A phenylalanine in a loop of the target, phosphoribosylpyrophosphate synthetase from Flavobacteriaceae, sat at the centre of the site, surrounded by side chains from all three CDRs of a 121-residue nanobody. Every structure here was predicted, and every verdict on binding was computed from those models rather than measured.

Target sequence: MNYDTLSEAVTDLQKRGYIEDHNLQSDCIECKSLDYKMYIDQFEIDEMHRFEGASNPDDSSILFAISSDSFKLKGLLVDAYGAYADPLNIEMIQKLKYKALS

Starting nanobody: QVQLQESGGGLVQPGGSLRLSCAASGRGFSIVAASWFRQAPGKEREFVAVARWSRDDTFYADSVQGRFTVSRDDAKNTVYLQMNSLKPEDTAVYYCAILTKDSRGVLRPYWGQGTQVTVSA

Numbering ran sequentially along each chain, with no antibody scheme applied. The phenylalanine was target Phe71, flanked by Ser70 and Lys72. Nearby, the binder's CDR3 made backbone hydrogen bonds with the target strand spanning Asp35 to Met38. All mutations were in the binder, and the starting design served as the first lead.

Trial 1 introduced p.Leu99Ile in CDR3, where leucine rested against target Phe71 and Leu73. Predicted binding was impaired, and leucine stayed. The variant could not be placed reliably, but branching closer to the backbone may have fitted poorly beside the ring.

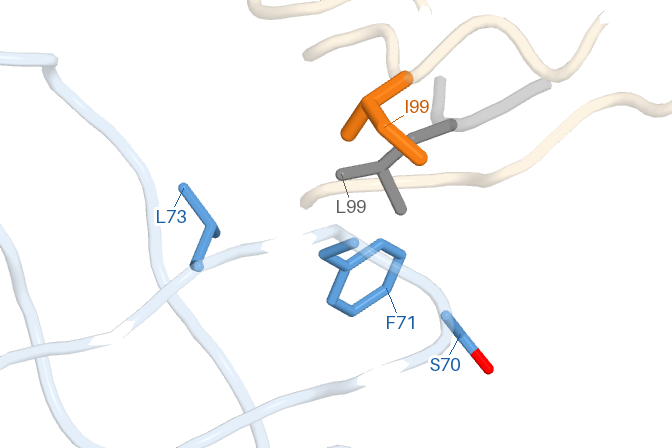
The p.Leu99Ile site, with the old side chain gray, the new one orange, and target Ser70, Phe71 and Leu73 blue. Each close-up shows one of several predicted models, with close polar atoms joined by dashes; a bond that most other predictions lack is treated as absent in the text.

Trial 2, p.Ser35Ile, replaced a CDR1 serine that touched target Phe71 and hydrogen-bonded to the backbone of Ser70. It rendered the binder far less potent in the prediction and was dropped. No dependable pose emerged. Isoleucine lacks the hydroxyl for that bond and probably needed more room.

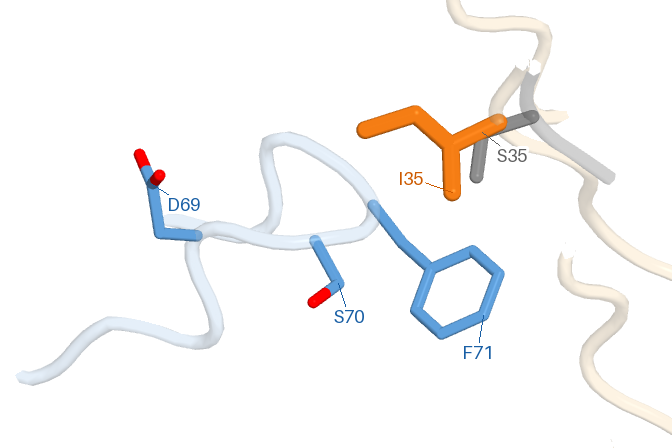
The p.Ser35Ile variant overlaid on the earlier pose, with target Asp69, Ser70 and Phe71.

Trial 3, p.Ala33Met, lengthened another CDR1 residue in contact with target Phe71. Computed target engagement was reduced relative to the current lead, so alanine remained. The binding geometry was uncertain, though crowding of the ring was a plausible cause.

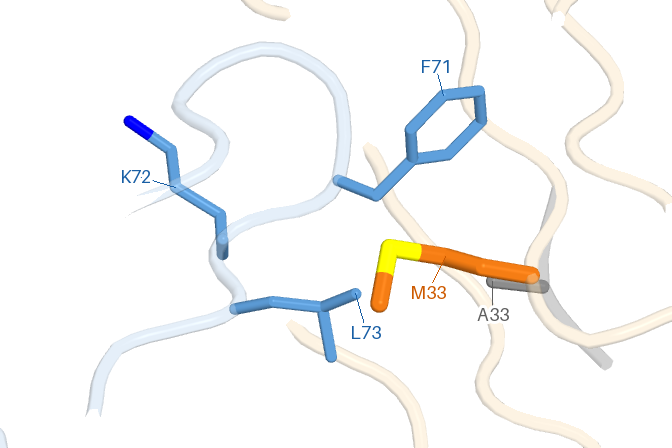
The p.Ala33Met variant overlaid on the earlier pose, with target Phe71, Lys72 and Leu73.

Trial 4 made p.Ile98Asn in CDR3, where isoleucine only grazed target Phe71. Predicted binding was preserved, and the current lead stood. Asparagine stayed just as peripheral, suggesting that the interface depended little on this side chain being hydrophobic.

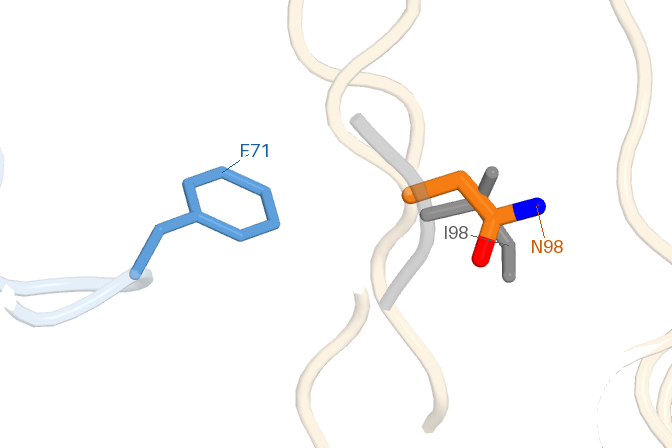
The p.Ile98Asn site beside target Phe71.

Trial 5, p.Arg108Lys, changed a CDR3 residue that scarcely reached target Gln42. The modelled binder was neither more nor less potent, and arginine was retained. Lysine kept both the positive charge and the marginal contact, which likely explained the tolerance.

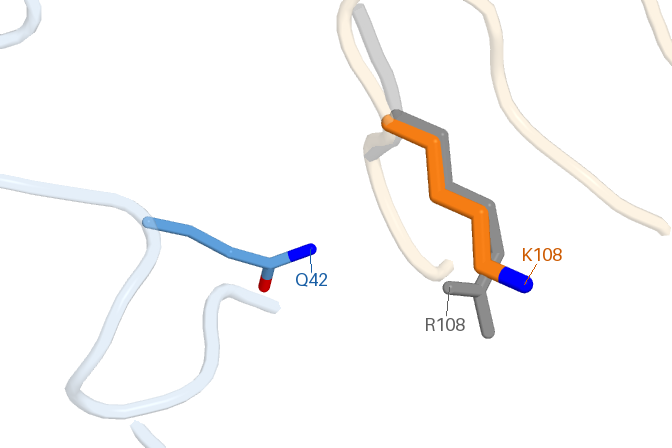
The p.Arg108Lys site beside target Gln42.

Trial 6, p.Leu99Arg, returned to the leucine lying against target Phe71 and Leu73. Predicted engagement fell far below that of the current lead, which was kept. No trustworthy pose was found. A long, charged side chain presumably paid heavily for shedding water among nonpolar neighbours.

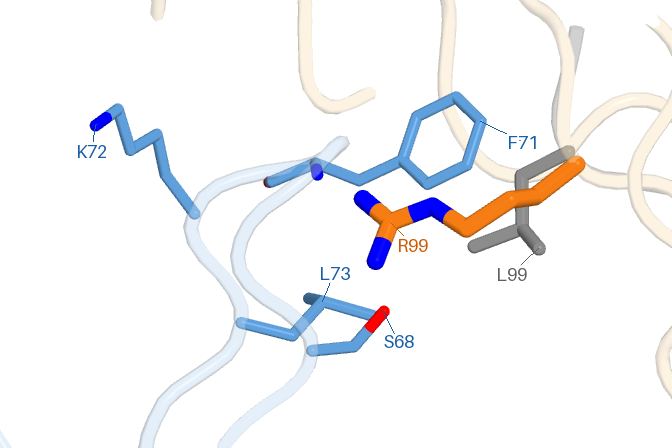
The p.Leu99Arg variant overlaid on the earlier pose, with target Ser68, Phe71, Lys72 and Leu73.

Trial 7 introduced p.Leu107Val in CDR3. The leucine side chain met target Tyr36 and Met38, while its backbone hydrogen-bonded to Gln42 and the backbone of Lys37. Predicted binding was improved, and the variant became the current lead. Valine kept all these interactions and also packed against Gln42, although binder Lys101 lost contact with target Tyr36. Valine favours an extended backbone, so it may have steadied the pairing with the target strand.

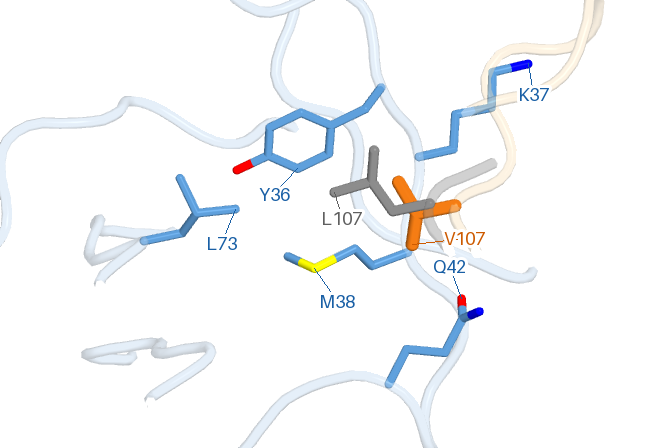
The p.Leu107Val site among target Tyr36, Lys37, Met38, Gln42 and Leu73.

Trial 8 added p.Ser54Ile in CDR2, where serine touched target Leu34. The mutation rendered the modelled binder more potent and was carried forward with Val107. Isoleucine reached target Tyr36 as well as Leu34, and binder Val106 gained packing against target Lys37. The larger, nonpolar side chain probably covered a hydrophobic patch that serine had left partly open.

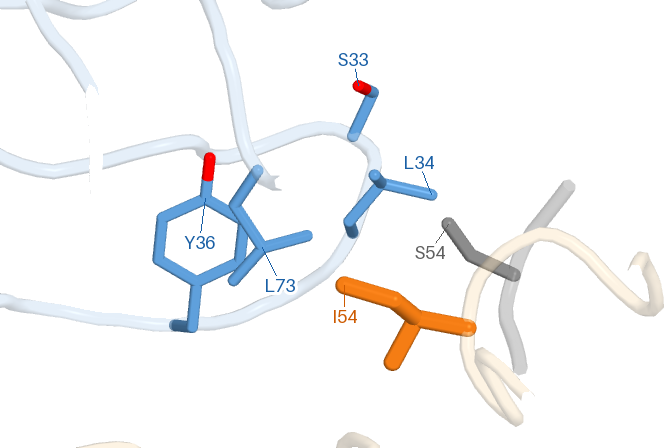
The p.Ser54Ile site with target Ser33, Leu34, Tyr36 and Leu73.

Trial 9, p.Ser35Asn, put an amide in place of the hydroxyl that bonded to the target's Ser70 backbone beside Phe71. Computed engagement was greatly reduced relative to the current lead, and serine stayed. The variant had no reliable pose. Polarity alone seemed insufficient, perhaps because the bond required serine's short reach.

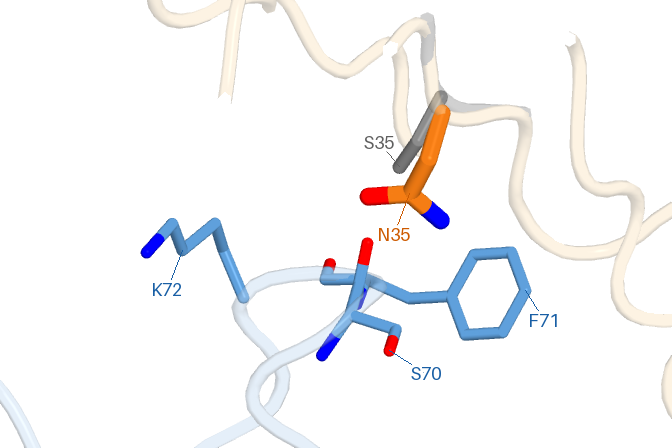
The p.Ser35Asn variant overlaid on the earlier pose, with target Ser70, Phe71 and Lys72.

Trial 10 made p.Arg104Ile in CDR3, where arginine only brushed target Lys37 and Tyr39. Predicted binding was preserved, and the mutation was not taken forward. Ile104 made a hydrogen bond to target Lys37 through its backbone, with no evident net benefit. Neither side chain appeared to contribute much.

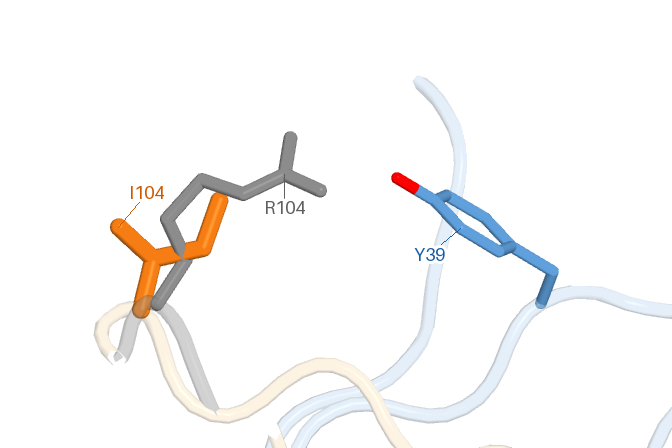
The p.Arg104Ile site beside target Tyr39.

Trial 11, p.Ala97Phe, enlarged a CDR3 alanine that sat against target Phe71. Modelled engagement dropped steeply relative to the current lead, and alanine was kept. The complex could not be modelled with confidence. Aromatic rings can stack favourably, but a space suited to a methyl group probably could not admit one.

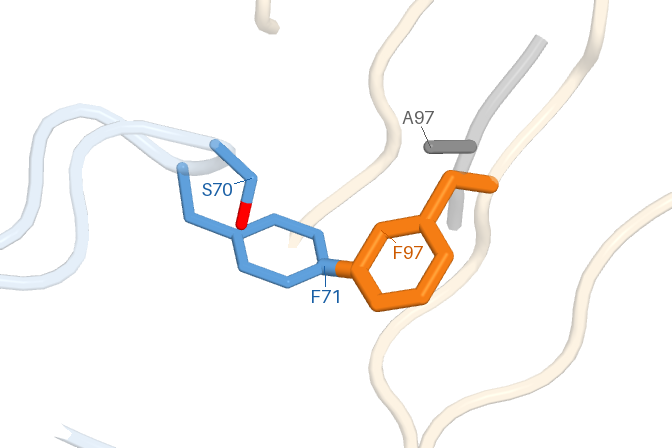
The p.Ala97Phe site with target Ser70 and Phe71.

Trial 12, p.Leu99Ser, shortened the leucine, which in the current lead packed only against target Phe71. Predicted binding was severely impaired, and the mutation was discarded. Serine still touched the ring and binder Val107 now reached it, but binder Ser35, Val50 and Ala97 all lost their packing against it. Leucine's bulk therefore seemed to keep Phe71 seated against the rest of the pocket.

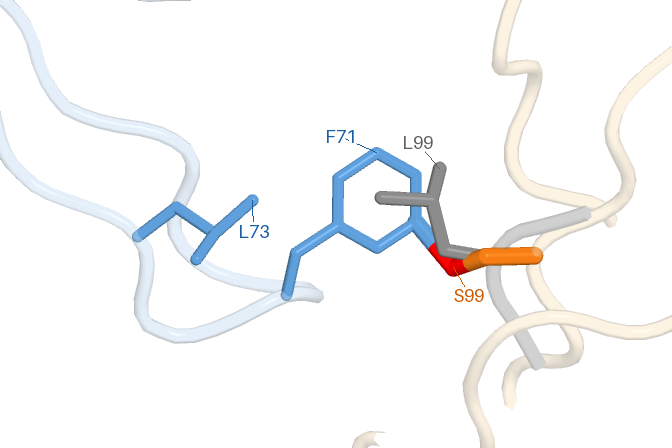
The p.Leu99Ser site with target Phe71 and Leu73.

Trial 13, p.Ile98Phe, revisited the CDR3 isoleucine at the fringe of target Phe71. It rendered the binder more potent in the prediction and joined Ile54 and Val107 in the current lead. Phenylalanine still hardly met Phe71, while binder Val107 gained packing against target Lys37. The local contacts did not explain the gain, although an indirect effect on the shape of CDR3 was possible.

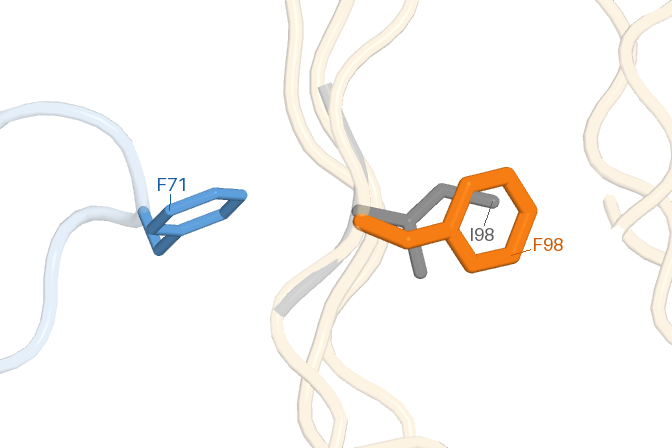
The p.Ile98Phe site beside target Phe71.

Trial 14, p.Ser35Tyr, exchanged the serine contacting target Ser70 and Phe71 for an aromatic residue. Predicted engagement was far weaker than for the current lead, which was retained. No credible pose was obtained. Tyrosine carries its hydroxyl at the far end of a bulky ring, probably well beyond the position needed for the hydrogen bond.

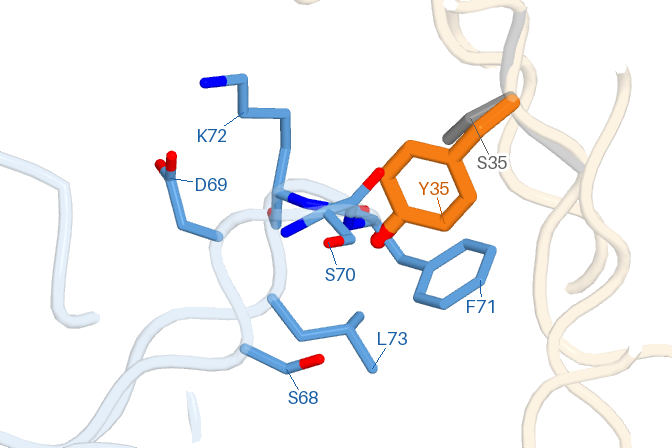
The p.Ser35Tyr variant overlaid on the earlier pose, with target Ser68 through Leu73.

Trial 15 made p.Ala33Phe at the CDR1 alanine adjoining target Phe71. Computed binding was heavily impaired, and alanine stayed. The variant's placement was unresolved. As with methionine at this position, the likeliest cause was too much bulk where the target's ring had to sit.

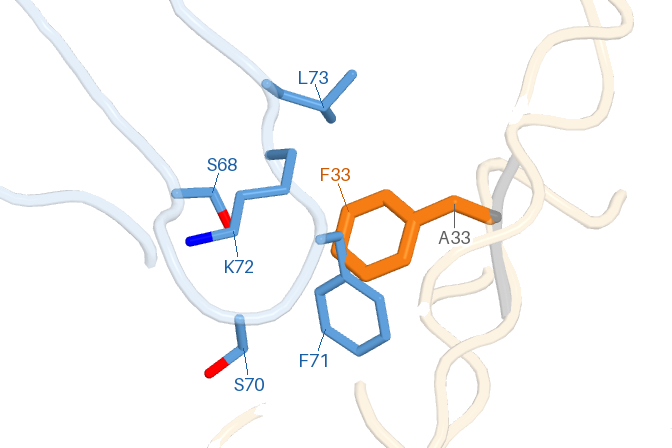
The p.Ala33Phe variant overlaid on the earlier pose, with target Ser68 and Ser70 through Leu73.

Trial 16, p.Ile54Leu, moved the branch point of the CDR2 side chain spanning target Leu34 and Tyr36. It rendered the modelled binder less potent, so isoleucine was kept. Leucine held on to Leu34 but missed Tyr36, as serine had. Reaching that tyrosine thus appeared to matter more than hydrophobicity alone.

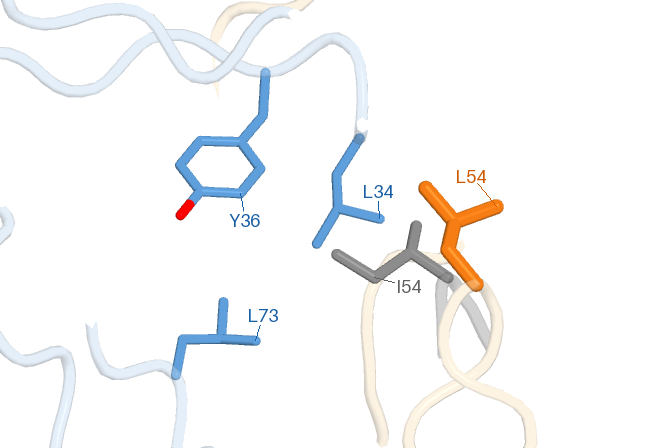
The p.Ile54Leu site with target Leu34, Tyr36 and Leu73.

The best design combined p.Ser54Ile, p.Ile98Phe and p.Leu107Val. It was predicted to bind far better than the starting nanobody, with moderate confidence in the modelled interface.

Final nanobody: QVQLQESGGGLVQPGGSLRLSCAASGRGFSIVAASWFRQAPGKEREFVAVARWIRDDTFYADSVQGRFTVSRDDAKNTVYLQMNSLKPEDTAVYYCAFLTKDSRGVVRPYWGQGTQVTVSA

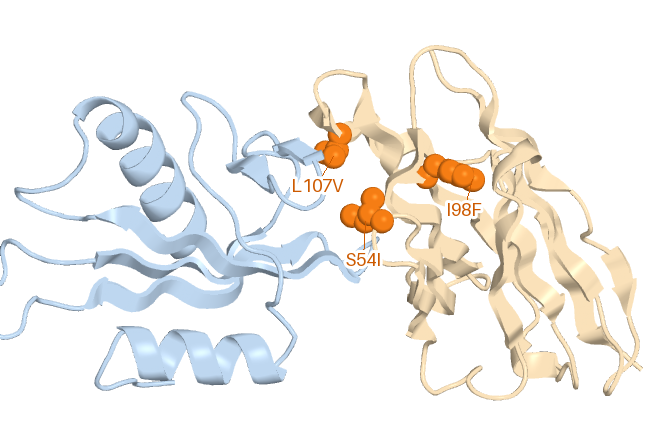
The whole final complex, with the target pale blue, the binder pale orange, and the side chains that differ from the start as orange spheres.

Above all, the predictions favoured a close-fitting pocket for target Phe71, lined by binder Ala33, Ser35, Val50, Ala97, Leu99 and Pro109. Alanine was preferred to larger residues at 33 and 97. Position 35 called for serine, with its short hydrogen-bonding reach to the target's Ser70 backbone, and position 99 for the shape and nonpolar bulk of leucine. Around this pocket, binder Phe37 met target Ser70, binder Phe47, Val50, Arg52 and Phe59 held target Lys72, and binder Arg55 formed a salt bridge with target Glu20, though none of these was varied.

The predicted gains lay outside the pocket. They favoured isoleucine at 54 to cover target Leu34 and Tyr36, valine at 107 where it and binder Gly105 paired with the target's Lys37 backbone, and phenylalanine at 98 for reasons that remained unclear. Binder positions 104 and 108 tolerated the substitutions tried. The changes to avoid, by these predictions, were added bulk at 33, 35 or 97, a charged, small or differently branched residue at 99, and a side chain at 54 that fell short of target Tyr36.